# Antibody Fv design against a CoA-binding domain-containing protein

Target, a CoA-binding domain-containing protein: MQDLINEFISQKRFAIVGATDDPQKYGNEIFKNLRSRGYEVYPVNPRLKELEGSKCYPTLSDIPVKVDVVDIVVPPTVAEEVVKEAKRLGLECIWLQPGAESEAIVSFCQENGMKVVYNVCVMMN

Starting Fv, numbered sequentially along each chain: VH: EVKLVESGGGLVKPGGSLKLSCAASGFTFKKYDMSWVRQTPEKRLEWVATIAFDLGNTYSLDSVKGRFTFFRDNARNTLYLQMSSLRSEDTAMYFCSRFDSSTGLDYWGQGTLVTVSS VL: DVLMTQTPLSLPVGLGDQASISCRSSQSLLYYLDINFLEWYLQKPGQSPKLLIYKASNRASGVPDRFSGSGSGTDFTLKISRVEAEDLGVYYCFQVLDTPPTFGGGTKLEIK

This is the structural model for those sequences.
């Protein structure tokens, strides 16, 4: 797991699925954290057009560049749909934040050759 | 056959403690998220906590944080809920349920009754 | 927290009648890929709840086709085309988009 974490945090472009303007939500804190660390951050939230000066995208497919890491900050019911779309888009690096994971999602990633990090917070790495 | 059996409910006074158990069989327990859901005397359902698969992070209602501790023993296929500082509003039938990210709370036990009364 | 409001609280029906149960959420449940993250559960008398519908309109395994879910955003409906005795009990909607996930207050389907 740690070698995979190191690989992911060395990348440049992060999609944050579940980024939000609600300061009490984990997705708000993660968005601010990654942006402050100099990553190119692409917030994904179907309910927002903009998040703190950045364009916000409804889905991964709406992002105009190929992101390196998909960081998922939504419940497992939503996260399952996100990883299926990530596979269709050829996005191979999935980070499931605490609370986003399920065995079905992790198995799906592994069975489809997608790298998956879970049970650890991106902000602590 | 998936089967979930809760136990450990009873009558306690406010401020008291109870430990609930959920014995699981018929599936690979460690591979599934498990949830506690409670039903009040008024028949209102309330999600209490989810304990993630394998060694599992725990996510719970804010109102039970610091009072309820959730854990799982994958070797014994058993989910646990340690309750403390119980309040009258904790009175409910407590269910354990298996969580599937595709279809939700797909199997439920029969429940165990916790009554908190003076 | 997302508030889930069900109407009616009690629905008396005759066997063979159509029944319609409403669920309204305080926030839209339409989200990623235009999916509605809403479920319906039935709790028959003396039993634990059982999943009927997921993602607003998909029947769970073994659920008869007389059950249908519809709606989007904040307004959802569960319909039973011809009520049978085994359909009696309390129906709950449940949102799984926002944490904590929350149930509606329930609708009791009972005999006239």
């Amino acid at each position: 797991m740690q070698d995979l974490i190191n690989e992911f945090i060395s990348q440049k472009r992060f999609a944050i699925v579940g980024a939000t303007d609600d300061p009490q939500k984990y997705g708000n804190e993660i968005f601010k954290n990654l942006r402050s660390r100099g990553y190119e951050v692409y917030p994904v939230n179907p309910r927002l057009k903009e998040l703190e000066g950045s364009k916000c995208y409804p889905t991964l497919s709406d992002i105009p560049v190929k992101v390196d890491v998909v960081d998922i900050v939504v419940p497992p019911t939503v996260a399952e749909e996100v990883v299926k779309e990530a596979k269709r888009l050829g996005l191979e690096c999935i980070w499931l934040q605490p609370g986003a994971e399920s065995e079905a999602i992790v198995s799906f990633c592994q069975e489809n050759g997608m790298k998956v990090v879970y049970n650890v917070c991106v902000m602590m790495n | 056959e998936v089967k979930l059996v809760e136990s450990g409910g009873g009558l306690v006074k406010p401020g008291g403690s109870l430990k609930l158990s959920c014995a699981a069989s018929g599936f690979t327990f460690k591979k599934y998220d498990m949830s506690w859901v409670r039903q009040t005397p008024e028949k209102r359902l309330e999600w209490v906590a989810t304990i993630a698969f394998d060694l599992g992070n725990t996510y719970s209602l804010d109102s039970v944080k610091g009072r309820f501790t959730f854990f799982r023993d994958n070797a014994r296929n058993t989910l646990y809920l340690q309750m403390s500082s119980l309040r009258s509003e904790d009175t409910a039938m407590y269910f354990c349920s298996r969580f599937d990210s595709s279809t939700g709370l797909d199997y439920w036990g029969q429940g165990t009754l916790v009554t908190v009364s003076s | 927290d997302v508030l889930m409001t069900q109407t009616p609280l009690s629905l008396p029906v005759g066997l063979g009648d159509q029944a319609s149960i409403s669920c309204r959420s305080s926030q839209s449940l339409l989200y990623y890929l235009d999916i509605n993250f809403l479920e319906w559960y039935l709790q028959k008398p003396g039993q634990s709840p059982k999943l009927l519908i997921y993602k607003a309109s998909n029947r769970a395994s073994g659920v008869p086709d007389r059950f249908s879910g519809s709606g989007s955003g904040t307004d959802f409906t569960l319909k039973i085309s011809r009520v049978e005795a085994e359909d009696l009990g309390v129906y709950y909607c449940f949102q799984v988009l926002d944490t904590p996930p929350t149930f509606g207050g329930g609708t009791k389907l009972e005999i006239k």

All structures and changes in binding described here were predicted, not measured.

## 1. Light Tyr32His

Bottom line on light Tyr32His: far poorer predicted binding. In CDR-L1, the tyrosine had rested against target Val17, Thr59, Glu81, Val82 and Glu85, hydrogen bonding to Glu85 and the Leu60 backbone. Histidine kept only the Thr59 contact and the Glu85 bond, and heavy Tyr59 lost its hold on target Pro98 and Gly99. The smaller, more polar ring probably could not fill a site lined partly by valines.

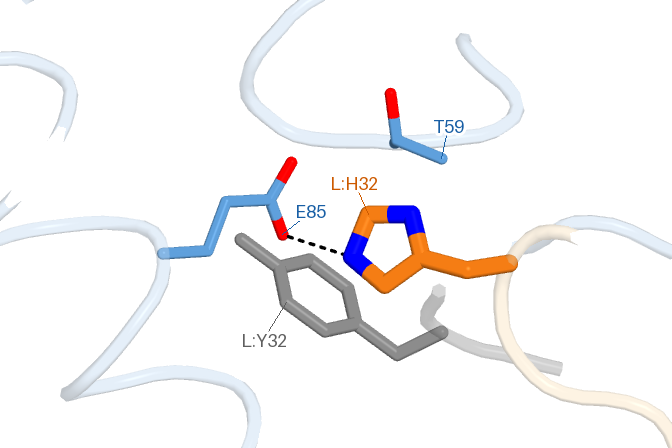
Light Tyr32His with the old binder laid onto the new pose, showing the old side chain in gray, the new one in orange and target Thr59 and Glu85 in blue. Each close-up shows one of several predicted models, with close polar atoms joined by dashes; the discussion ignores those that don't recur across predictions.

## 2. Heavy Lys31Arg

Heavy Lys31Arg left the binder about as sticky toward the target as before, by prediction. Arginine preserved this CDR-H1 position's contact with target Glu103 and added a salt bridge to it, while light Thr99 lost its backbone hydrogen bond to target Lys25. The two changes may have offset each other, and the swap was not kept.

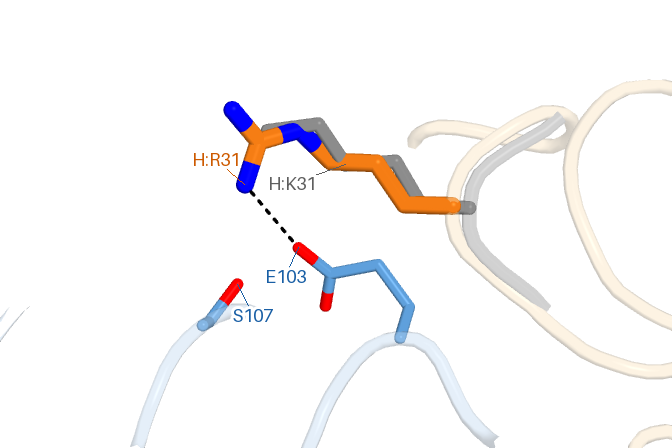
Heavy Lys31Arg near target Glu103 and Ser107.

## 3. Light Leu33Tyr

Under light Leu33Tyr, the modelled interface became much weaker. Both side chains lay against target Glu85, but in the mutant the neighboring light Tyr32 lost its hydrogen bond to that glutamate. Light Tyr31 also parted from target Arg47, and light Asp98 from target Lys25. The bulkier ring may have shifted CDR-L1, at a cost that a few new contacts elsewhere did not repay.

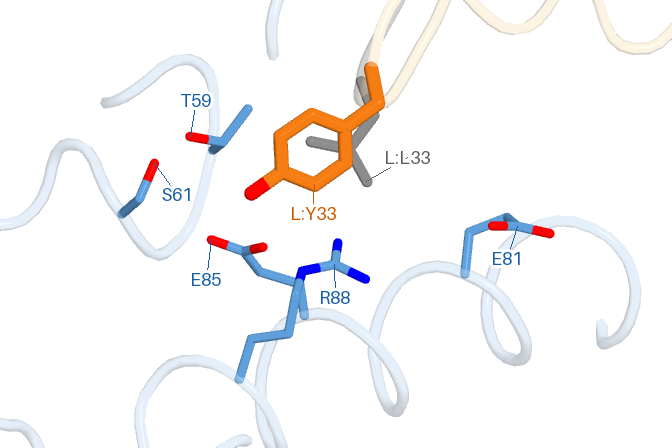
Light Leu33Tyr with target Thr59, Ser61, Glu81, Glu85 and Arg88.

## 4. Heavy Asp33Tyr + light Tyr31Ile

Heavy Asp33Tyr + light Tyr31Ile vs. the running best: far weaker in prediction. The mutant could not be placed reliably on the target. Heavy Asp33 had only grazed target Pro76 and Glu101, whereas light Tyr31 had lain against Pro46, Arg47 and Val78. Crowding by the new ring or loss of the old one could have been responsible, since neither swap was tested alone.

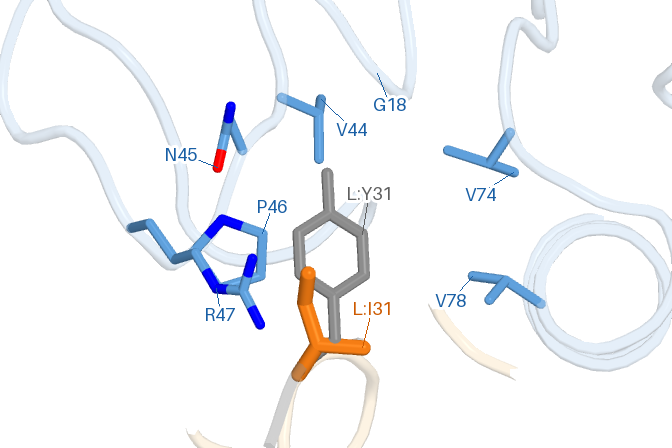
Light Tyr31Ile with target Gly18, Val44, Asn45, Pro46, Arg47, Val74 and Val78.

## 5. Light Asp98Gly

Bottom line on light Asp98Gly: much poorer computed binding. The CDR-L3 aspartate had formed a salt bridge with target Lys25, and with glycine no dependable binding mode emerged. Removing the charge and making the loop more flexible could both have contributed.

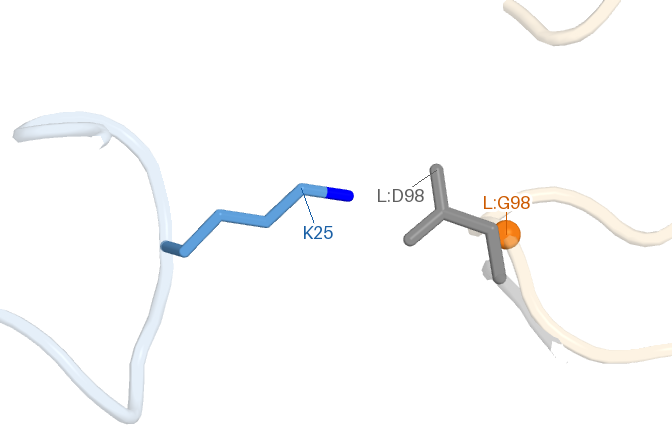
Light Asp98Gly near target Lys25, with the mutant laid onto the earlier design's pose.

## 6. Heavy Ser101Thr

Heavy Ser101Thr made the binder stickier toward the target in the prediction, and the mutant became the running best. The CDR-H3 serine had touched target Pro76 and hydrogen bonded to target Glu80 and Ser102. Threonine kept the bond to Ser102 and nestled against Pro76, Glu80, Ser102 and Ile105. Its extra methyl group probably improved the fit enough to outweigh the lost bond to Glu80. Elsewhere, two backbone hydrogen bonds disappeared, as did the salt bridge from light Asp98 to target Lys25.

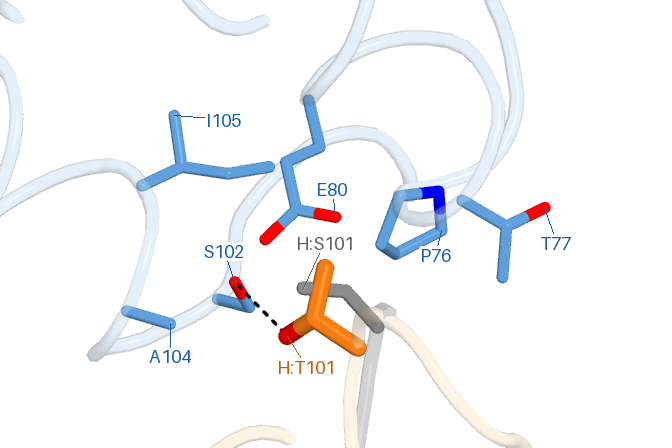
Heavy Ser101Thr among target Pro76, Thr77, Glu80, Ser102, Ala104 and Ile105.

## 7. Light Tyr32Pro

Under light Tyr32Pro, the interface was predicted to become far weaker, with no trustworthy arrangement of the complex. Proline has neither tyrosine's reach toward target Val17 and Val82 nor a hydroxyl for hydrogen bonding, and it restricts the backbone. As with histidine, the likely problem was a poorly filled site.

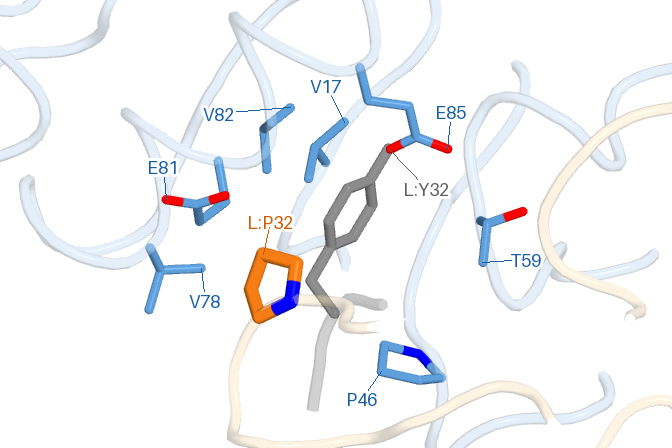
Light Tyr32Pro with target Val17, Pro46, Thr59, Val78, Glu81, Val82 and Glu85.

## 8. Light Ser28Thr + Asp98Ala

Light Ser28Thr + Asp98Ala vs. the running best: much weaker predicted binding. Both original residues had held target Arg47, Ser28 through its backbone and Asp98 through a salt bridge it now made there instead of at Lys25. The mutant had no well-defined position on the target. The earlier glycine result made loss of the aspartate a plausible cause, but the two swaps were not separated.

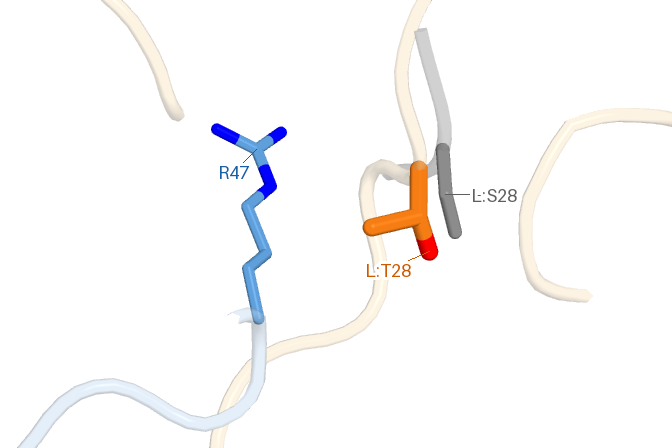
Light Ser28Thr near target Arg47, with the mutant laid onto the earlier design's pose.

## 9. Light Phe37Trp

Bottom line on light Phe37Trp: predicted binding essentially unaffected. Tryptophan covered target Thr77 and Val78 as the CDR-L1 phenylalanine had, and also reached Glu81, while heavy Asn57 gained a hydrogen bond to target Asn119. The site seemed to accept a larger ring without rewarding it, so phenylalanine stayed.

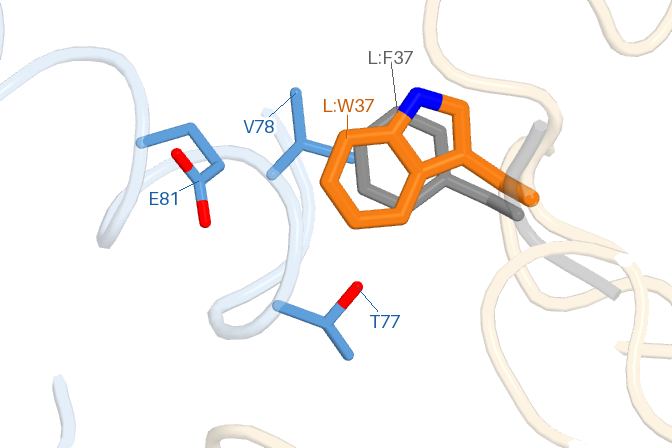
Light Phe37Trp beside target Thr77, Val78 and Glu81.

## 10. Light Phe37Gly

Light Phe37Gly rendered the modelled binder far less sticky toward the target. Glycine made no lasting contact where the ring had covered target Thr77 and Val78. Light Tyr32 gained contact with target Val78 but lost Glu81, and new salt bridges joined light Lys55 to target Glu80 and light Asp98 to target Lys25. These charge pairs apparently could not replace the aromatic packing.

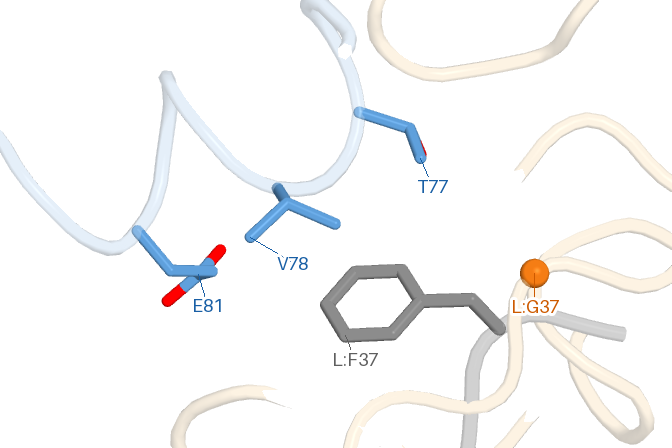
Light Phe37Gly beside target Thr77, Val78 and Glu81.

## 11. Light Tyr32Arg

Under light Tyr32Arg, the computed interface became much weaker, and the binder's placement was uncertain. Arginine might seem a natural partner for target Glu81 and Glu85, but tyrosine had also packed against Val17 and Val82. A flexible, charged side chain was probably ill suited to that nonpolar part of the site.

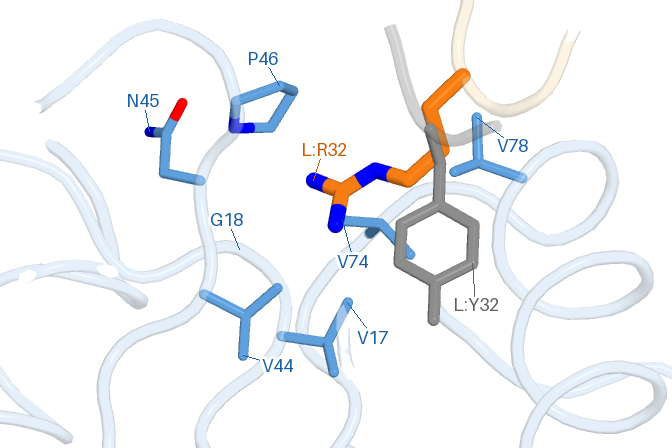
Light Tyr32Arg with target Val17, Gly18, Val44, Asn45, Pro46, Val74 and Val78.

## 12. Light Phe37Tyr + Thr99Ser

Light Phe37Tyr + Thr99Ser vs. the running best: stronger in prediction, so both swaps were carried forward. Tyrosine preserved the ring's contact with target Thr77 and Val78. In CDR-L3, Ser99 only brushed target Lys25, to which the threonine backbone had hydrogen bonded. Heavy Asn57 gained a bond to target Asn119, but that had also appeared with Phe37Trp to no clear benefit. The contacts did not explain the gain, and neither swap could be credited alone.

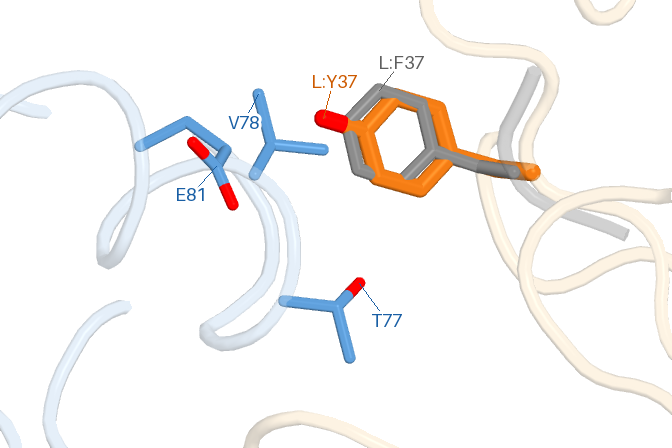
Light Phe37Tyr beside target Thr77, Val78 and Glu81.

## 13. Light Tyr32Arg

Bottom line on light Tyr32Arg in the updated background: far poorer predicted binding again. Tyrosine had still been making its full set of contacts, including the bonds to target Leu60 and Glu85, and arginine again yielded no credible complex. The swaps at light 37 and 99 had evidently not eased the dependence on this ring.

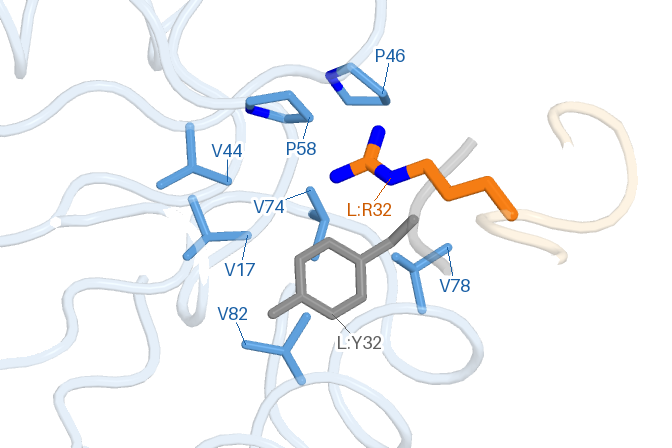
Light Tyr32Arg with target Val17, Val44, Pro46, Pro58, Val74, Val78 and Val82.

## 14. Light Ser28Glu

Light Ser28Glu was predicted to make the binder less sticky toward the target. The backbone hydrogen bond from this CDR-L1 position to target Arg47 survived, but the new carboxylate formed no salt bridge, and heavy Asn57 lost its bond to target Asn119. An extra acid may have been unwelcome where light Asp98 already paired with Arg47, though the contacts left the cause unclear.

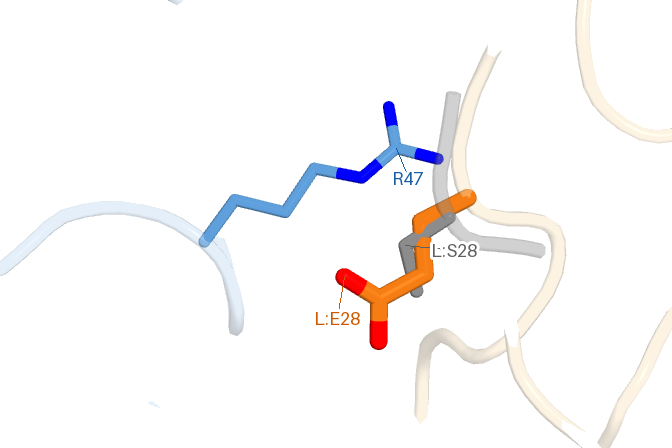
Light Ser28Glu near target Arg47.

## 15. Light Gln27Trp

Under light Gln27Trp, the modelled interface became neither clearly stronger nor weaker, and the swap was dropped. Both side chains only skimmed target Arg47, suggesting that this CDR-L1 position was too peripheral for added bulk to help. Heavy Asn57 again lost its bond to target Asn119, this time without evident cost.

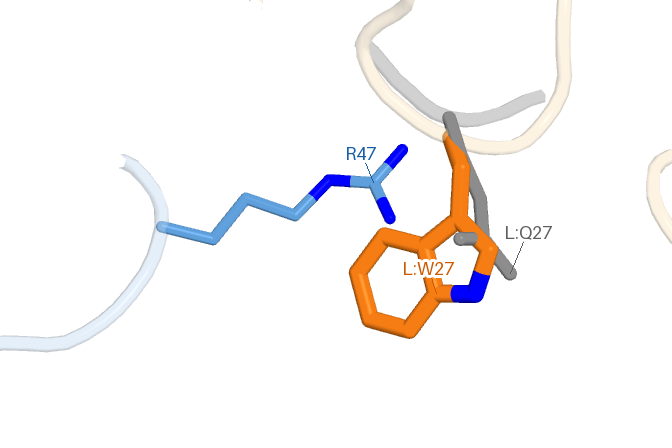
Light Gln27Trp near target Arg47.

## 16. Heavy Asp33Asn

Heavy Asp33Asn vs. the running best: stronger predicted binding, and the mutant took its place. The CDR-H1 aspartate had hardly touched target Glu101. Asparagine hydrogen bonded to that residue's backbone and lay against target Ser102, while heavy Ala52 and Tyr59 gained packing against Glu101. The bond from heavy Asn57 to target Asn119 was lost. The neutral amide probably relieved repulsion from this acidic loop and supplied a hydrogen-bond donor without adding bulk.

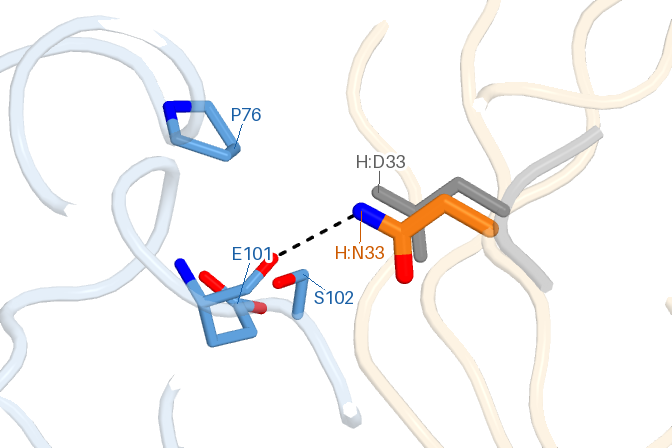
Heavy Asp33Asn with target Pro76, Glu101 and Ser102.

## 17. Heavy Asn33Glu

Bottom line on heavy Asn33Glu: much poorer predicted binding, so asparagine stayed. Glutamate still touched target Ser102, but hydrogen bonded to the backbone of Glu103 instead of Glu101. Heavy Ala52 and Tyr59 lost their packing against target Glu101, and light Tyr31 lost target Val74. Despite several new hydrogen bonds elsewhere, restoring a negative charge on a longer side chain probably disturbed the fit beside the acidic loop.

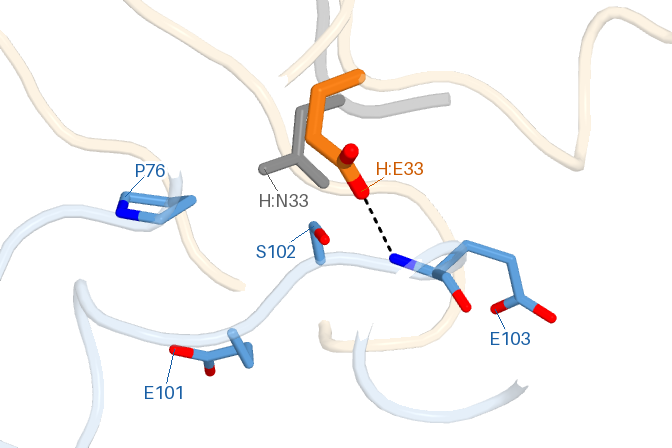
Heavy Asn33Glu with target Pro76, Glu101, Ser102 and Glu103.

## The final design and what the target favored

The best design was mutant 16, carrying heavy Asp33Asn + Ser101Thr and light Phe37Tyr + Thr99Ser. It was predicted to bind far better than the starting Fv, with a confidently modelled interface.

Final Fv: VH: EVKLVESGGGLVKPGGSLKLSCAASGFTFKKYNMSWVRQTPEKRLEWVATIAFDLGNTYSLDSVKGRFTFFRDNARNTLYLQMSSLRSEDTAMYFCSRFDTSTGLDYWGQGTLVTVSS VL: DVLMTQTPLSLPVGLGDQASISCRSSQSLLYYLDINYLEWYLQKPGQSPKLLIYKASNRASGVPDRFSGSGSGTDFTLKISRVEAEDLGVYYCFQVLDSPPTFGGGTKLEIK

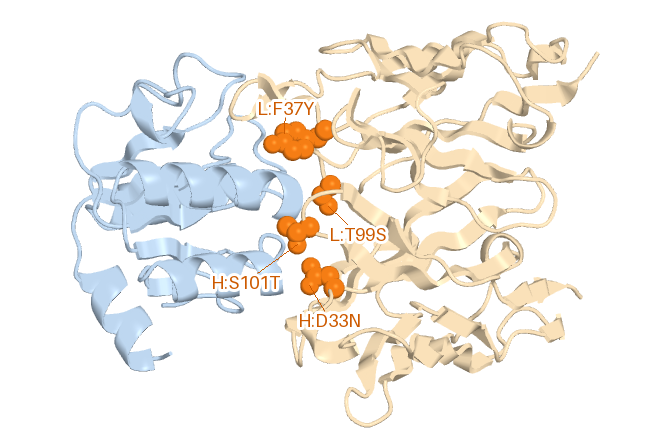
The whole final complex, with the target in pale blue, the binder in pale orange and the side chains that differ from the start as orange spheres.

On the light chain, the predictions favored tyrosine at 32, spanning target Val17 and Val82 and bonding to Leu60 and Glu85. They also favored an aromatic ring at 37 over target Thr77 and Val78, and aspartate at 98 within reach of Lys25 or Arg47. Light Tyr31 made broad contacts around target Pro46, and light Lys55 paired with target Glu81, but neither was tested alone.

On the heavy chain, the predictions favored compact, neutral, hydrogen-bonding side chains: asparagine at 33 beside target Glu101, and threonine at 101 against target Pro76 and Ile105. Heavy Phe53 and Tyr59, never swapped, lay along the target stretch from Pro98 to Glu103.

The predictions argued against replacing light Tyr32, stripping the side chain from light 37 or 98, enlarging light Leu33 to tyrosine, and placing an acid at heavy 33 or glutamate at light 28. Extra bulk at light 27 and an added salt bridge from heavy 31 brought no clear gain. Overall, they favored intact aromatic packing and small adjustments to fit over additional charge.